# Variants of a nanobody against a Bacteroidia hydrolase

The target is a hydrolase from Bacteroidia: MIIAVDFDGTIVQHRFPKIGKELPFATLTLKKLQEDGHRLILWTYRTGKLLDEAVQFCESKGVSFYAINKSFPEEKFDENAPRKIHADLFIDDRNVGGLPDWGEIFQMIREMSGK

The starting binder is a nanobody, numbered sequentially along its chain: ELQLVESGGGLVQAGGSLTVSCAASGFTFSRYQMGWSRQAPGKERELVAYIYLDGTTAYEDTVKGRFTISRDNAKNTLYLQMNSLKPEDTAMYYCARTDSKRPYLFYWGQGTQVTVSG

Here is the predicted structure of the unmutated complex.
């Protein structure tokens, strides 16, 4: 699957503009999802230097994004295209039911992918 | 009511092996993913190993291949088998459970000390 993941409040505690403490097992679980063949998109309000810092934080933990704030790496801005990125799943702390713990997120994704 | 009690720590020579255990009570153990973390003197606590409900495991890179996490749901017990121990593995080891409704919450016990000499 292609999975869009927020950063502040989802991977780390929300301390914007600083990077908060990692939520329990967040990056370990994201690494495991990549190993299972899922592609990760970073879907965040961070821009510029603050975005680079978030990407570097994740890379230091072994998490590499397929795309950043884009549906795919080569996507160019097009004012006539939808603003919402194209992904199979969105992980965000502002989901209506809140953010499940990362162990539960992993199990839900395994069930969705038939594993 | 929720309790996590680590045990099995001790002094061991480099290259040796040790198994630490975590007895869980006050919750339905089989319904929660569990993990181990450790904290060495002067360092931040780091995640070491995690076991998902489906039995899938994940490991921090420096312990991968040497450490094995497992669980026995009938005994409400989590294990960490540590092989080929190095002085760098010296730390207080904590078992941990997350809160499914509040993912920022992390429950852990008082820990068990593992000291690797030589």
């Amino acid at each position: 699957m292609i999975i869009a993941v927020d950063f502040d409040g989802t991977i780390v505690q929300h301390r914007f503009p600083k990077i908060g403490k990692e939520l329990p097992f967040a990056t370990l679980t994201l690494k495991k999802l990549q190993e299972d063949g899922h592609r990760l998109i970073l879907w965040t309000y961070r821009t510029g230097k603050l975005l680079d810092e978030a990407v570097q934080f994740c890379e230091s933990k072994g998490v590499s994004f397929y795309a950043i704030n884009k549906s795919f790496p080569e996507e160019k801005f097009d004012e006539n295209a939808p603003r919402k990125i194209h992904a199979d799943l969105f992980i965000d702390d502002r989901n209506v039911g809140g953010l499940p713990d990362w162990g539960e997120i992993f199990q839900m994704i395994r069930e969705m992918s038939g594993k | 009511e929720l309790q996590l009690v680590e045990s099995g720590g001790g002094l061991v020579q480099a290259g040796g092996s040790l198994t630490v255990s975590c007895a869980a009570s006050g919750f339905t153990f089989s319904r929660y993913q569990m993990g181990w973390s450790r904290q060495a003197p002067g360092k931040e606590r780091e995640l070491v190993a995690y076991i998902y409900l489906d039995g899938t495991t994940a490991y921090e890179d420096t312990v991968k291949g040497r450490f094995t996490i497992s669980r026995d749901n009938a005994k409400n017990t989590l294990y960490l088998q540590m092989n080929s121990l190095k002085p760098e593995d010296t730390a207080m080891y904590y078992c941990a459970r997350t809160d499914s409704k509040r993912p920022y919450l992390f429950y852990w016990g008082q820990g068990t000390q593992v000291t690797v000499s030589g």

All structures and effects on binding described here come from computational prediction, not from laboratory measurement.

## 1. Asparagine in place of Leu53

With asparagine in place of Leu53 in the binder's CDR2, the predicted complex seems more loosely bound. Leu53 rests against the target's Gln107, whereas the variant cannot be placed reliably on the target at all. Asparagine may offer too little aliphatic surface for that contact, though there is no dependable structure to confirm this. The starting design remains the running best.

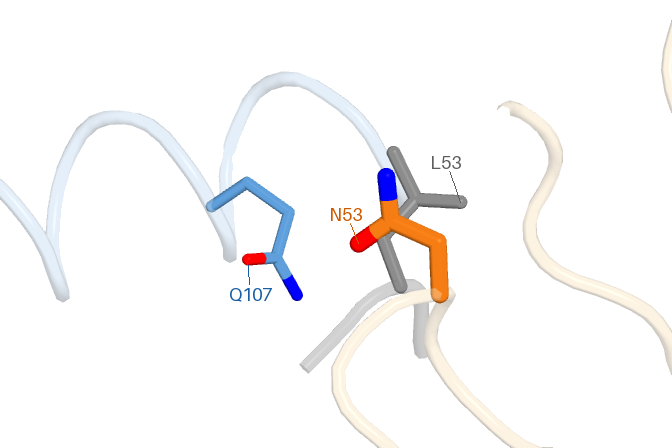
Asparagine (orange) in place of the binder's Leu53 (gray), with the target's Gln107 in blue. The close-ups each come from a single predicted structure, whose polar contacts are dashed; a bond that most other predictions lack is treated as absent in the text.

## 2. Proline in place of Thr98

The model suggests that proline in place of Thr98, in CDR3, leaves affinity about where it was. Threonine lies against the target's Pro24, Phe25 and Asp101 and hydrogen-bonds to Asp101, while proline keeps only the packing against Asp101. Elsewhere in the binder, Pro103 loses touch with that aspartate and Gln33 gains a hydrogen bond to it, which may offset the losses. The mutation is not carried forward.

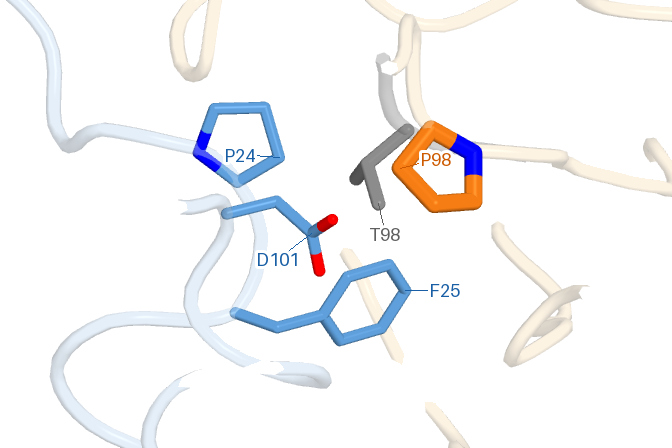
Proline in place of Thr98, with the target's Pro24, Phe25 and Asp101.

## 3. Arginine in place of Tyr52 and tyrosine in place of Pro103

The variant with arginine in place of Tyr52 in CDR2 and tyrosine in place of Pro103 in CDR3 is predicted to bind less strongly. In the running best, Tyr52 hydrogen-bonds to the target's Thr29 and lies against Thr29, Gly103 and Phe106. The binder's Pro103 meets the target loop from Leu99 to Asp101. The variant has no dependable binding geometry, and either mutation could be responsible. Neither is kept.

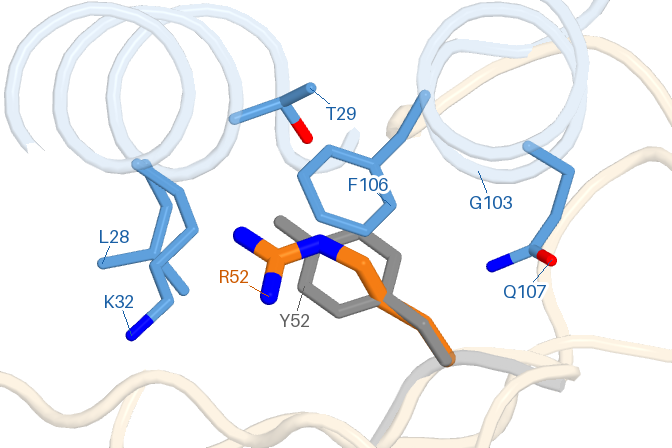
Arginine in place of Tyr52, laid onto the earlier design's pose, near the target's Thr29, Gly103 and Phe106.

## 4. Isoleucine in place of Tyr50

With isoleucine in place of Tyr50 in CDR2, the binder's predicted grip on the target is far tighter than before. Tyrosine contacts the target's Phe25 and Gly103. Isoleucine keeps only the Phe25 contact, and the binder's Ala58 now meets the target's Lys32. A compact, branched hydrophobic side chain plausibly fits the phenyl ring better than a bulky phenol and lets the neighbouring part of CDR2 settle closer. This variant becomes the running best.

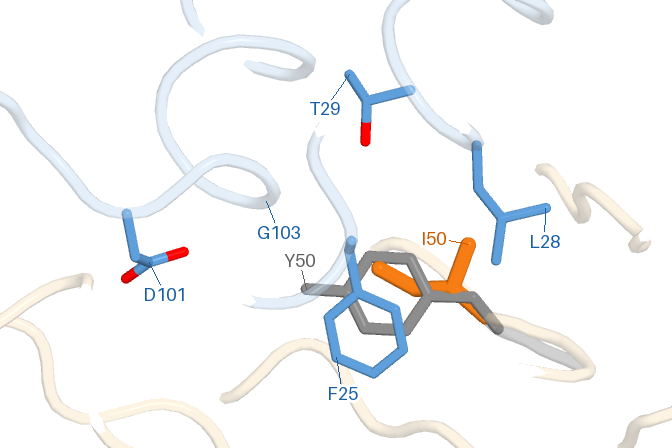
Isoleucine in place of Tyr50, with target residues including Phe25 and Gly103.

## 5. Isoleucine in place of Asp54

Once isoleucine is in place of Asp54 in CDR2, affinity is expected to be lower. Aspartate touches the target's Gln107 and forms a salt bridge with its Arg110. Isoleucine lies against Phe106, Gln107 and Arg110 on that helix but cannot pair with the charge. The backbone hydrogen bond between the binder's Tyr59 and the target's Lys31 also disappears. The added packing apparently does not make up for these polar interactions, and Asp54 stays.

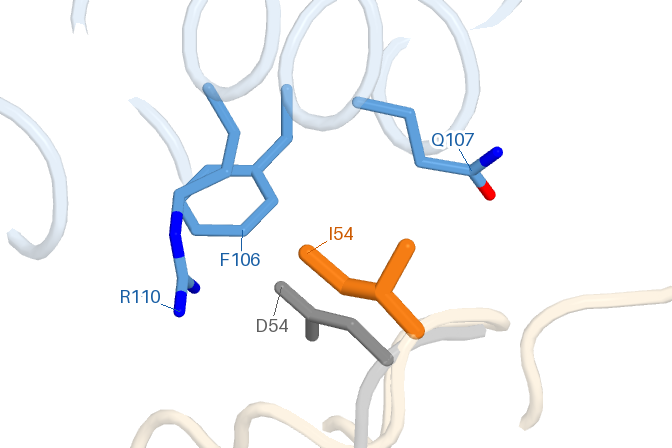
Isoleucine in place of Asp54, with the target's Phe106, Gln107 and Arg110.

## 6. Phenylalanine in place of Tyr52

With phenylalanine in place of Tyr52, the modelled complex seems more loosely bound. The ring still sits against the target's Thr29, Gly103 and Phe106, but the hydrogen bond to Thr29 is gone. Because the mutation removes only the hydroxyl, the comparison suggests that this bond contributes something that aromatic packing alone cannot supply. The running best keeps Tyr52.

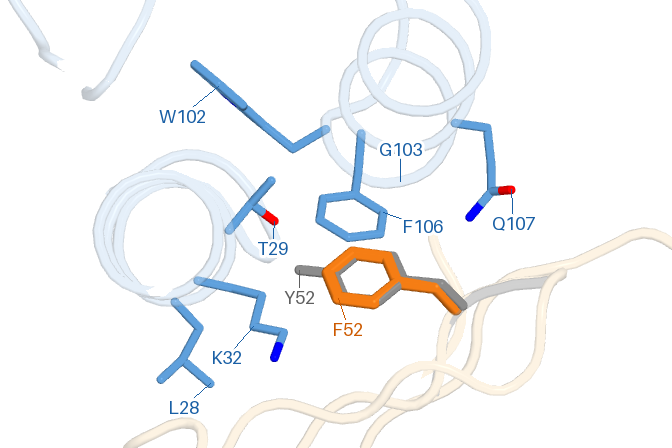
Phenylalanine in place of Tyr52, among target residues including Thr29, Gly103 and Phe106.

## 7. Leucine in place of Thr98

The model suggests that leucine in place of Thr98 leaves affinity far lower than before. Both side chains contact the target's Phe25 and Asp101, but leucine cannot hydrogen-bond to Asp101. The binder's Tyr59 also loses its backbone hydrogen bond with the target's Lys31.

Proline gives up the same Asp101 bond in variant 2 at no evident net cost, so that loss is unlikely to be the whole explanation. The larger leucine may crowd the site and leave the aspartate without a replacement partner. Thr98 is retained.

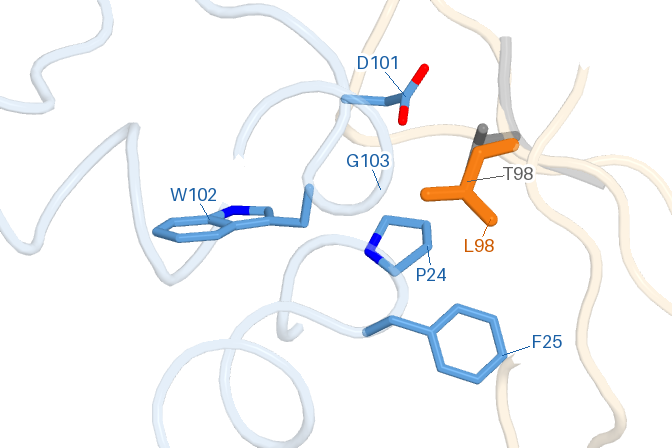
Leucine in place of Thr98, with target residues including Phe25 and Asp101.

## 8. Methionine in place of Thr56 and tyrosine in place of Leu105

The variant with methionine in place of Thr56 in CDR2 and tyrosine in place of Leu105 in CDR3 is predicted to bind much less strongly. Methionine meets the target's Phe106 as threonine does, and residue 105 only grazes the target's Pro24 in either form. The binder's Tyr104 gains contact with the target's Gln13, while its Pro103 parts from the target's Asp101. These modest shifts do not explain so large a drop. Both mutations are discarded.

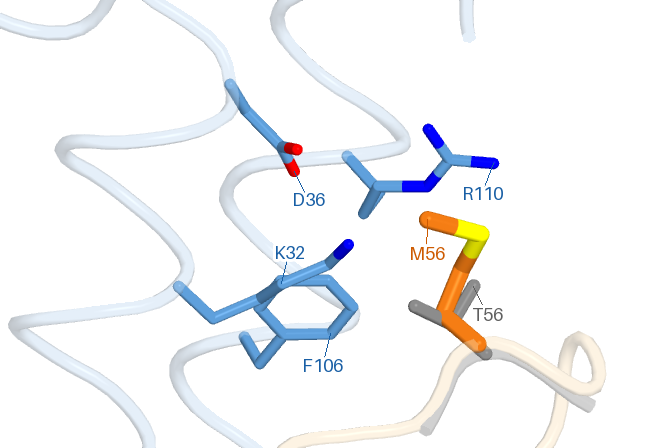
Methionine in place of Thr56, with the target's Lys32, Asp36, Phe106 and Arg110.

## 9. Leucine in place of Ile50 and asparagine in place of Ser100

With leucine in place of Ile50 in CDR2 and asparagine in place of Ser100 in CDR3, the computed grip is looser than before. Leucine preserves the contact with the target's Phe25, and asparagine, like serine, only brushes its Asp101 and Glu104. The binder's Leu47 and Ala58 pick up the target's Leu28, while Leu47 leaves the target's Pro24. Different branching at position 50 could shift the hydrophobic packing in this way, but the mutations' effects cannot be separated. The running best is unchanged.

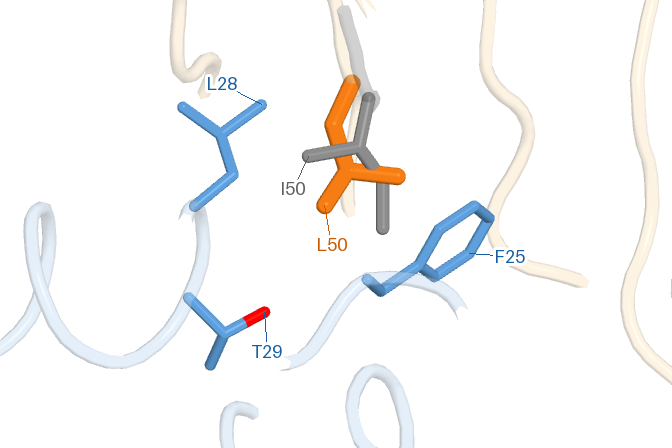
Leucine in place of Ile50, with the target's Phe25, Leu28 and Thr29.

## 10. Arginine in place of both Tyr52 and Leu105

Once arginine is in place of both Tyr52 and Leu105, affinity is expected to be much lower. No reliable arrangement of the complex emerges. Leu105 has only a glancing contact with the target's Pro24, whereas Tyr52 supplies the hydrogen bond and ring packing around the target's Thr29. Arginine at position 52, shared with variant 3, is therefore the likelier cause, although neither variant tests it alone. Neither mutation is kept.

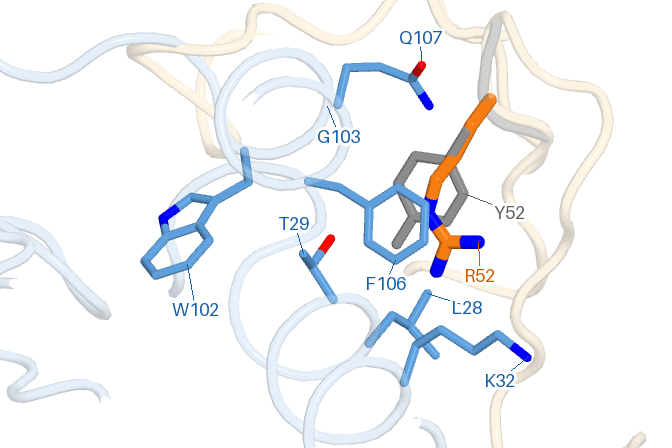
Arginine in place of Tyr52, superimposed on the earlier design's pose, with target residues including Thr29, Trp102 and Phe106.

## 11. Histidine in place of Gly35 and isoleucine in place of Pro103

With histidine in place of Gly35 in CDR1 and isoleucine in place of Pro103 in CDR3, the predicted complex seems far more loosely bound. Gly35 lies just within reach of the target's Phe25, and Pro103 rests on the target's Leu99 and Asp101. The variant's position on the target is uncertain. Histidine may not fit where glycine sits, or isoleucine may disturb the CDR3 loop. Both original residues stay.

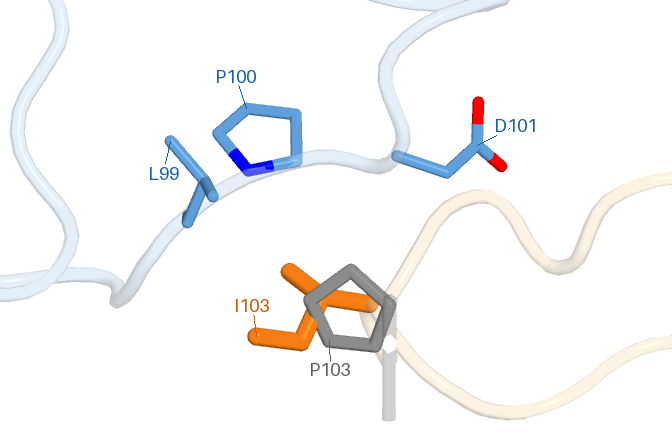
Isoleucine in place of Pro103, with the target's Leu99, Pro100 and Asp101.

## 12. Leucine in place of Thr56 and asparagine in place of Leu105

The model suggests that leucine in place of Thr56, together with asparagine in place of Leu105, leaves affinity far lower. Leucine keeps the contact with the target's Phe106 and extends to its Arg110, while residue 105 remains at the margin of the target's Pro24. The contacts do not account for the result. Variant 8 changes the same positions with a similar outcome, so at least one of Thr56 and Leu105 appears important. Both are retained.

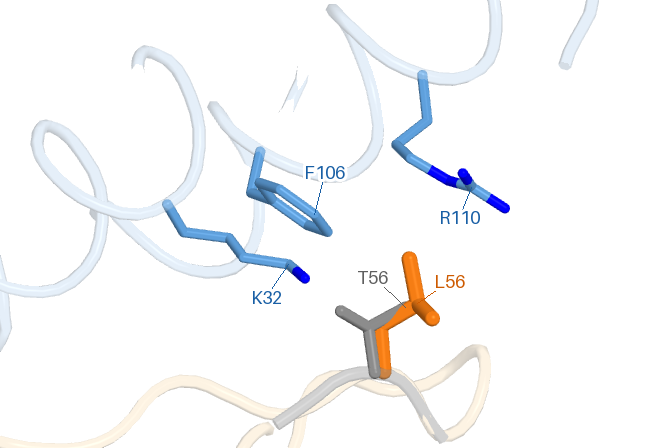
Leucine in place of Thr56, with the target's Lys32, Phe106 and Arg110.

## 13. Arginine in place of Leu53 and glycine in place of Ser100

The variant with arginine in place of Leu53 and glycine in place of Ser100 is predicted to bind more strongly. Arginine, with its long aliphatic stem, preserves leucine's packing against the target's Gln107 and adds a salt bridge to the target's Glu104. Glycine makes a backbone hydrogen bond to the target's Asp101, which serine scarcely reaches in the running best.

Elsewhere, the binder's Glu60 meets the target's Leu28, and its Pro103 exchanges the target's Asp101 for Leu23. The binder's Lys64 also no longer sits near the like charge of the target's Lys31. Better charge pairing and a more adaptable CDR3 backbone may both contribute, and the mutations enter the running best together.

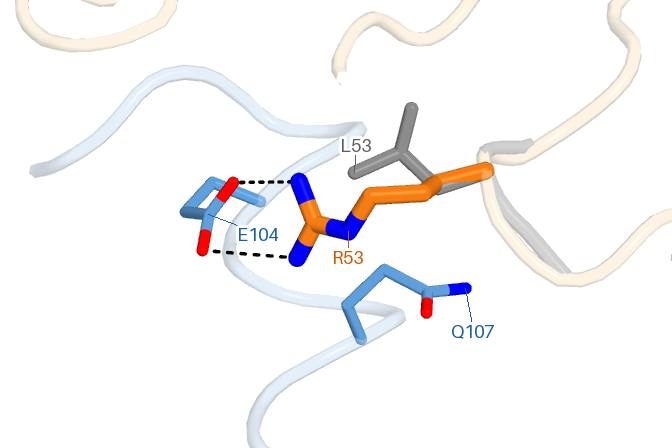
Arginine in place of Leu53, with the target's Glu104 and Gln107.

## 14. Asparagine in place of Arg102 and leucine in place of Phe106

With asparagine in place of Arg102 and leucine in place of Phe106, both in the binder's CDR3, the modelled grip is tighter than before. Residue 102 only skims the target's Asp101 in either form. Leucine lies against the target's Pro24 and Phe25, whereas phenylalanine in the running best reaches only Pro24. A closer fit to this hydrophobic patch is a plausible reason, though an effect of Asn102 cannot be excluded. The variant becomes the running best.

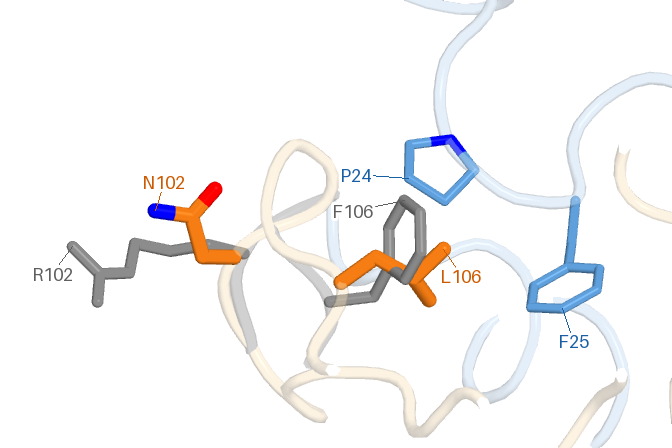
Leucine in place of the binder's Phe106 and asparagine in place of its Arg102, with the target's Pro24 and Phe25.

## 15. Serine in place of Asp54 and phenylalanine in place of Tyr104

Once serine is in place of Asp54 in CDR2 and phenylalanine in place of Tyr104 in CDR3, predicted affinity is lower. Serine keeps the hydrogen bond to the target's Gln107 and touches its Arg110, but the salt bridge is lost. Phenylalanine contacts the target's Gln13 and Leu23 just as tyrosine does. The missing charge is the likelier cause, in line with variant 5, although it is not isolated here. Neither mutation is carried forward.

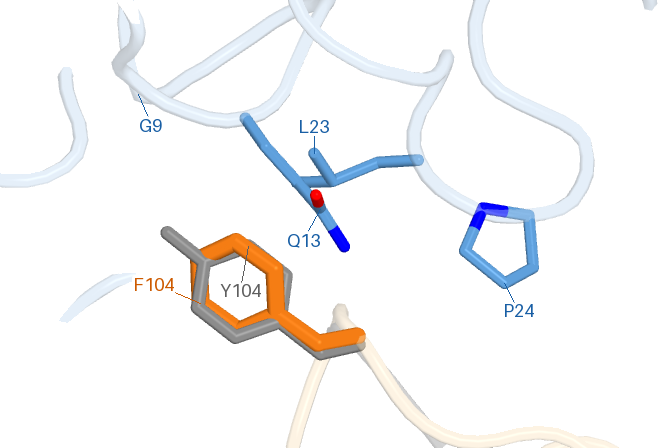
Phenylalanine in place of Tyr104, with the target's Gly9, Gln13, Leu23 and Pro24.

## 16. Alanine in place of Pro103

With alanine in place of Pro103, the computed complex seems about as tightly bound. Proline lies against the target's Leu23, Leu99 and Pro100. Alanine touches only Leu99 but, having the amide hydrogen that proline lacks, can form a backbone-to-backbone hydrogen bond with it. The binder's Arg53 also gains a salt bridge to the target's Glu111, and its Thr98 and Gly100 gain hydrogen bonds to the target's Asp101. These polar gains appear to balance the lost packing, and the running best keeps proline.

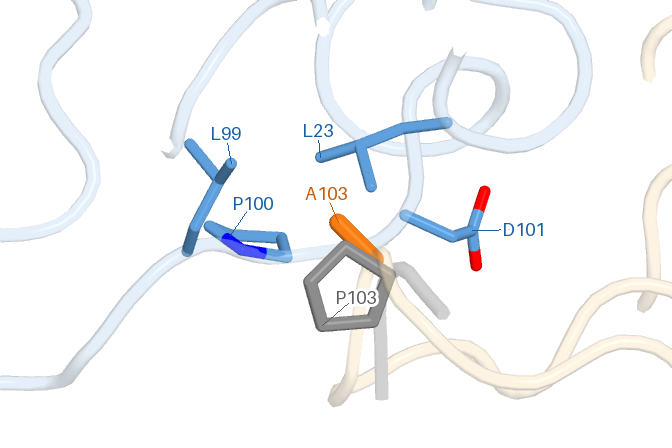
Alanine in place of Pro103, with the target's Leu23, Leu99, Pro100 and Asp101.

## 17. Glutamine in place of Thr57 and tyrosine in place of Ala58

The model suggests that glutamine in place of Thr57 and tyrosine in place of Ala58, both in CDR2, leave affinity far lower than before. Ala58 sits directly against the target's Lys32, which Thr57 hardly reaches. The variant yields no trustworthy bound structure. A tyrosine ring may be too large for a space occupied by a methyl group, but glutamine could also contribute. The running best is unchanged.

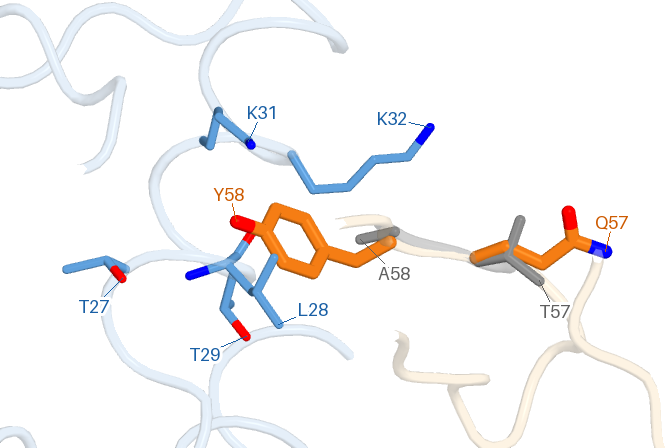
Tyrosine in place of Ala58 and glutamine in place of Thr57, laid onto the earlier design's pose, near the target's Leu28, Lys31 and Lys32.

## 18. Tyrosine in place of Asp54

The variant with tyrosine in place of Asp54 is predicted to bind much less strongly. Aspartate hydrogen-bonds to the target's Gln107 and pairs with its Arg110, whereas the tyrosine variant has no well-defined placement. Like isoleucine and serine, tyrosine removes the negative charge, and its bulk beside the target helix may explain the greater penalty. Asp54 stays.

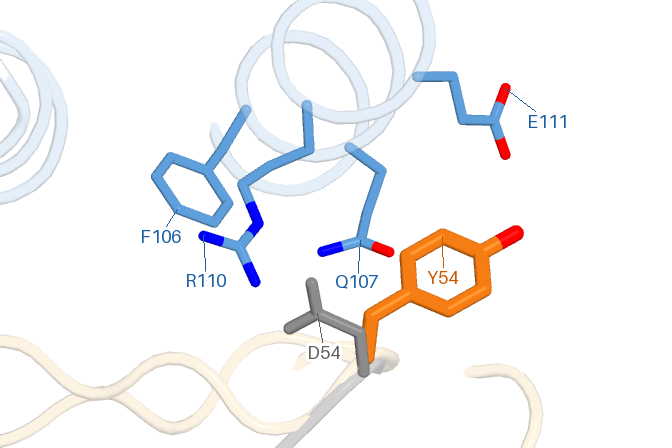
Tyrosine in place of Asp54, superimposed on the earlier design's pose, with the target's Phe106, Gln107, Arg110 and Glu111.

## The best design and what the target favors

The best design overall is variant 14: ELQLVESGGGLVQAGGSLTVSCAASGFTFSRYQMGWSRQAPGKERELVAIIYRDGTTAYEDTVKGRFTISRDNAKNTLYLQMNSLKPEDTAMYYCARTDGKNPYLLYWGQGTQVTVSG

It differs from the start by Ile50, Arg53, Gly100, Asn102 and Leu106. Its interface is modelled with confidence, and it is predicted to bind far more strongly than the starting design.

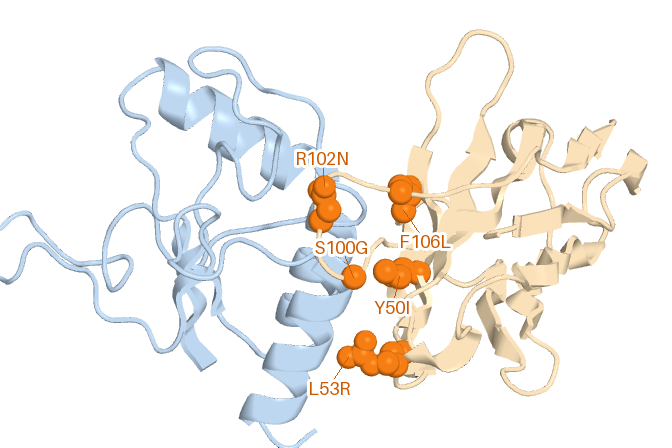
The final complex, with the target in pale blue, the binder in pale orange and the side chains that differ from the start as orange spheres.

The predictions favor compact aliphatic side chains around the target's Pro24 and Phe25, supplied by the binder's Leu47, Ile50 and Leu106. The evidence is clearest for isoleucine at position 50, which gives a large predicted gain over tyrosine on its own.

Against the target's helices, they favor matched polar groups in CDR2. These are a tyrosine at 52 whose hydroxyl reaches the target's Thr29, an aspartate at 54 opposite the target's Arg110, and an arginine at 53 opposite the target's Glu104. That arginine is supported only jointly with the binder's Gly100. Along the target loop from Leu99 to Asp101, small CDR3 residues fare best: threonine or proline at 98, glycine at 100, and proline or alanine at 103.

The predictions argue against removing the binder's charge at 54 or its hydroxyl at 52, and against asparagine at 53 or leucine at 98. On the less certain evidence of paired mutations, they also disfavor larger side chains at binder positions 35, 56, 57, 58 and 103, arginine at 52, and replacement of Leu105.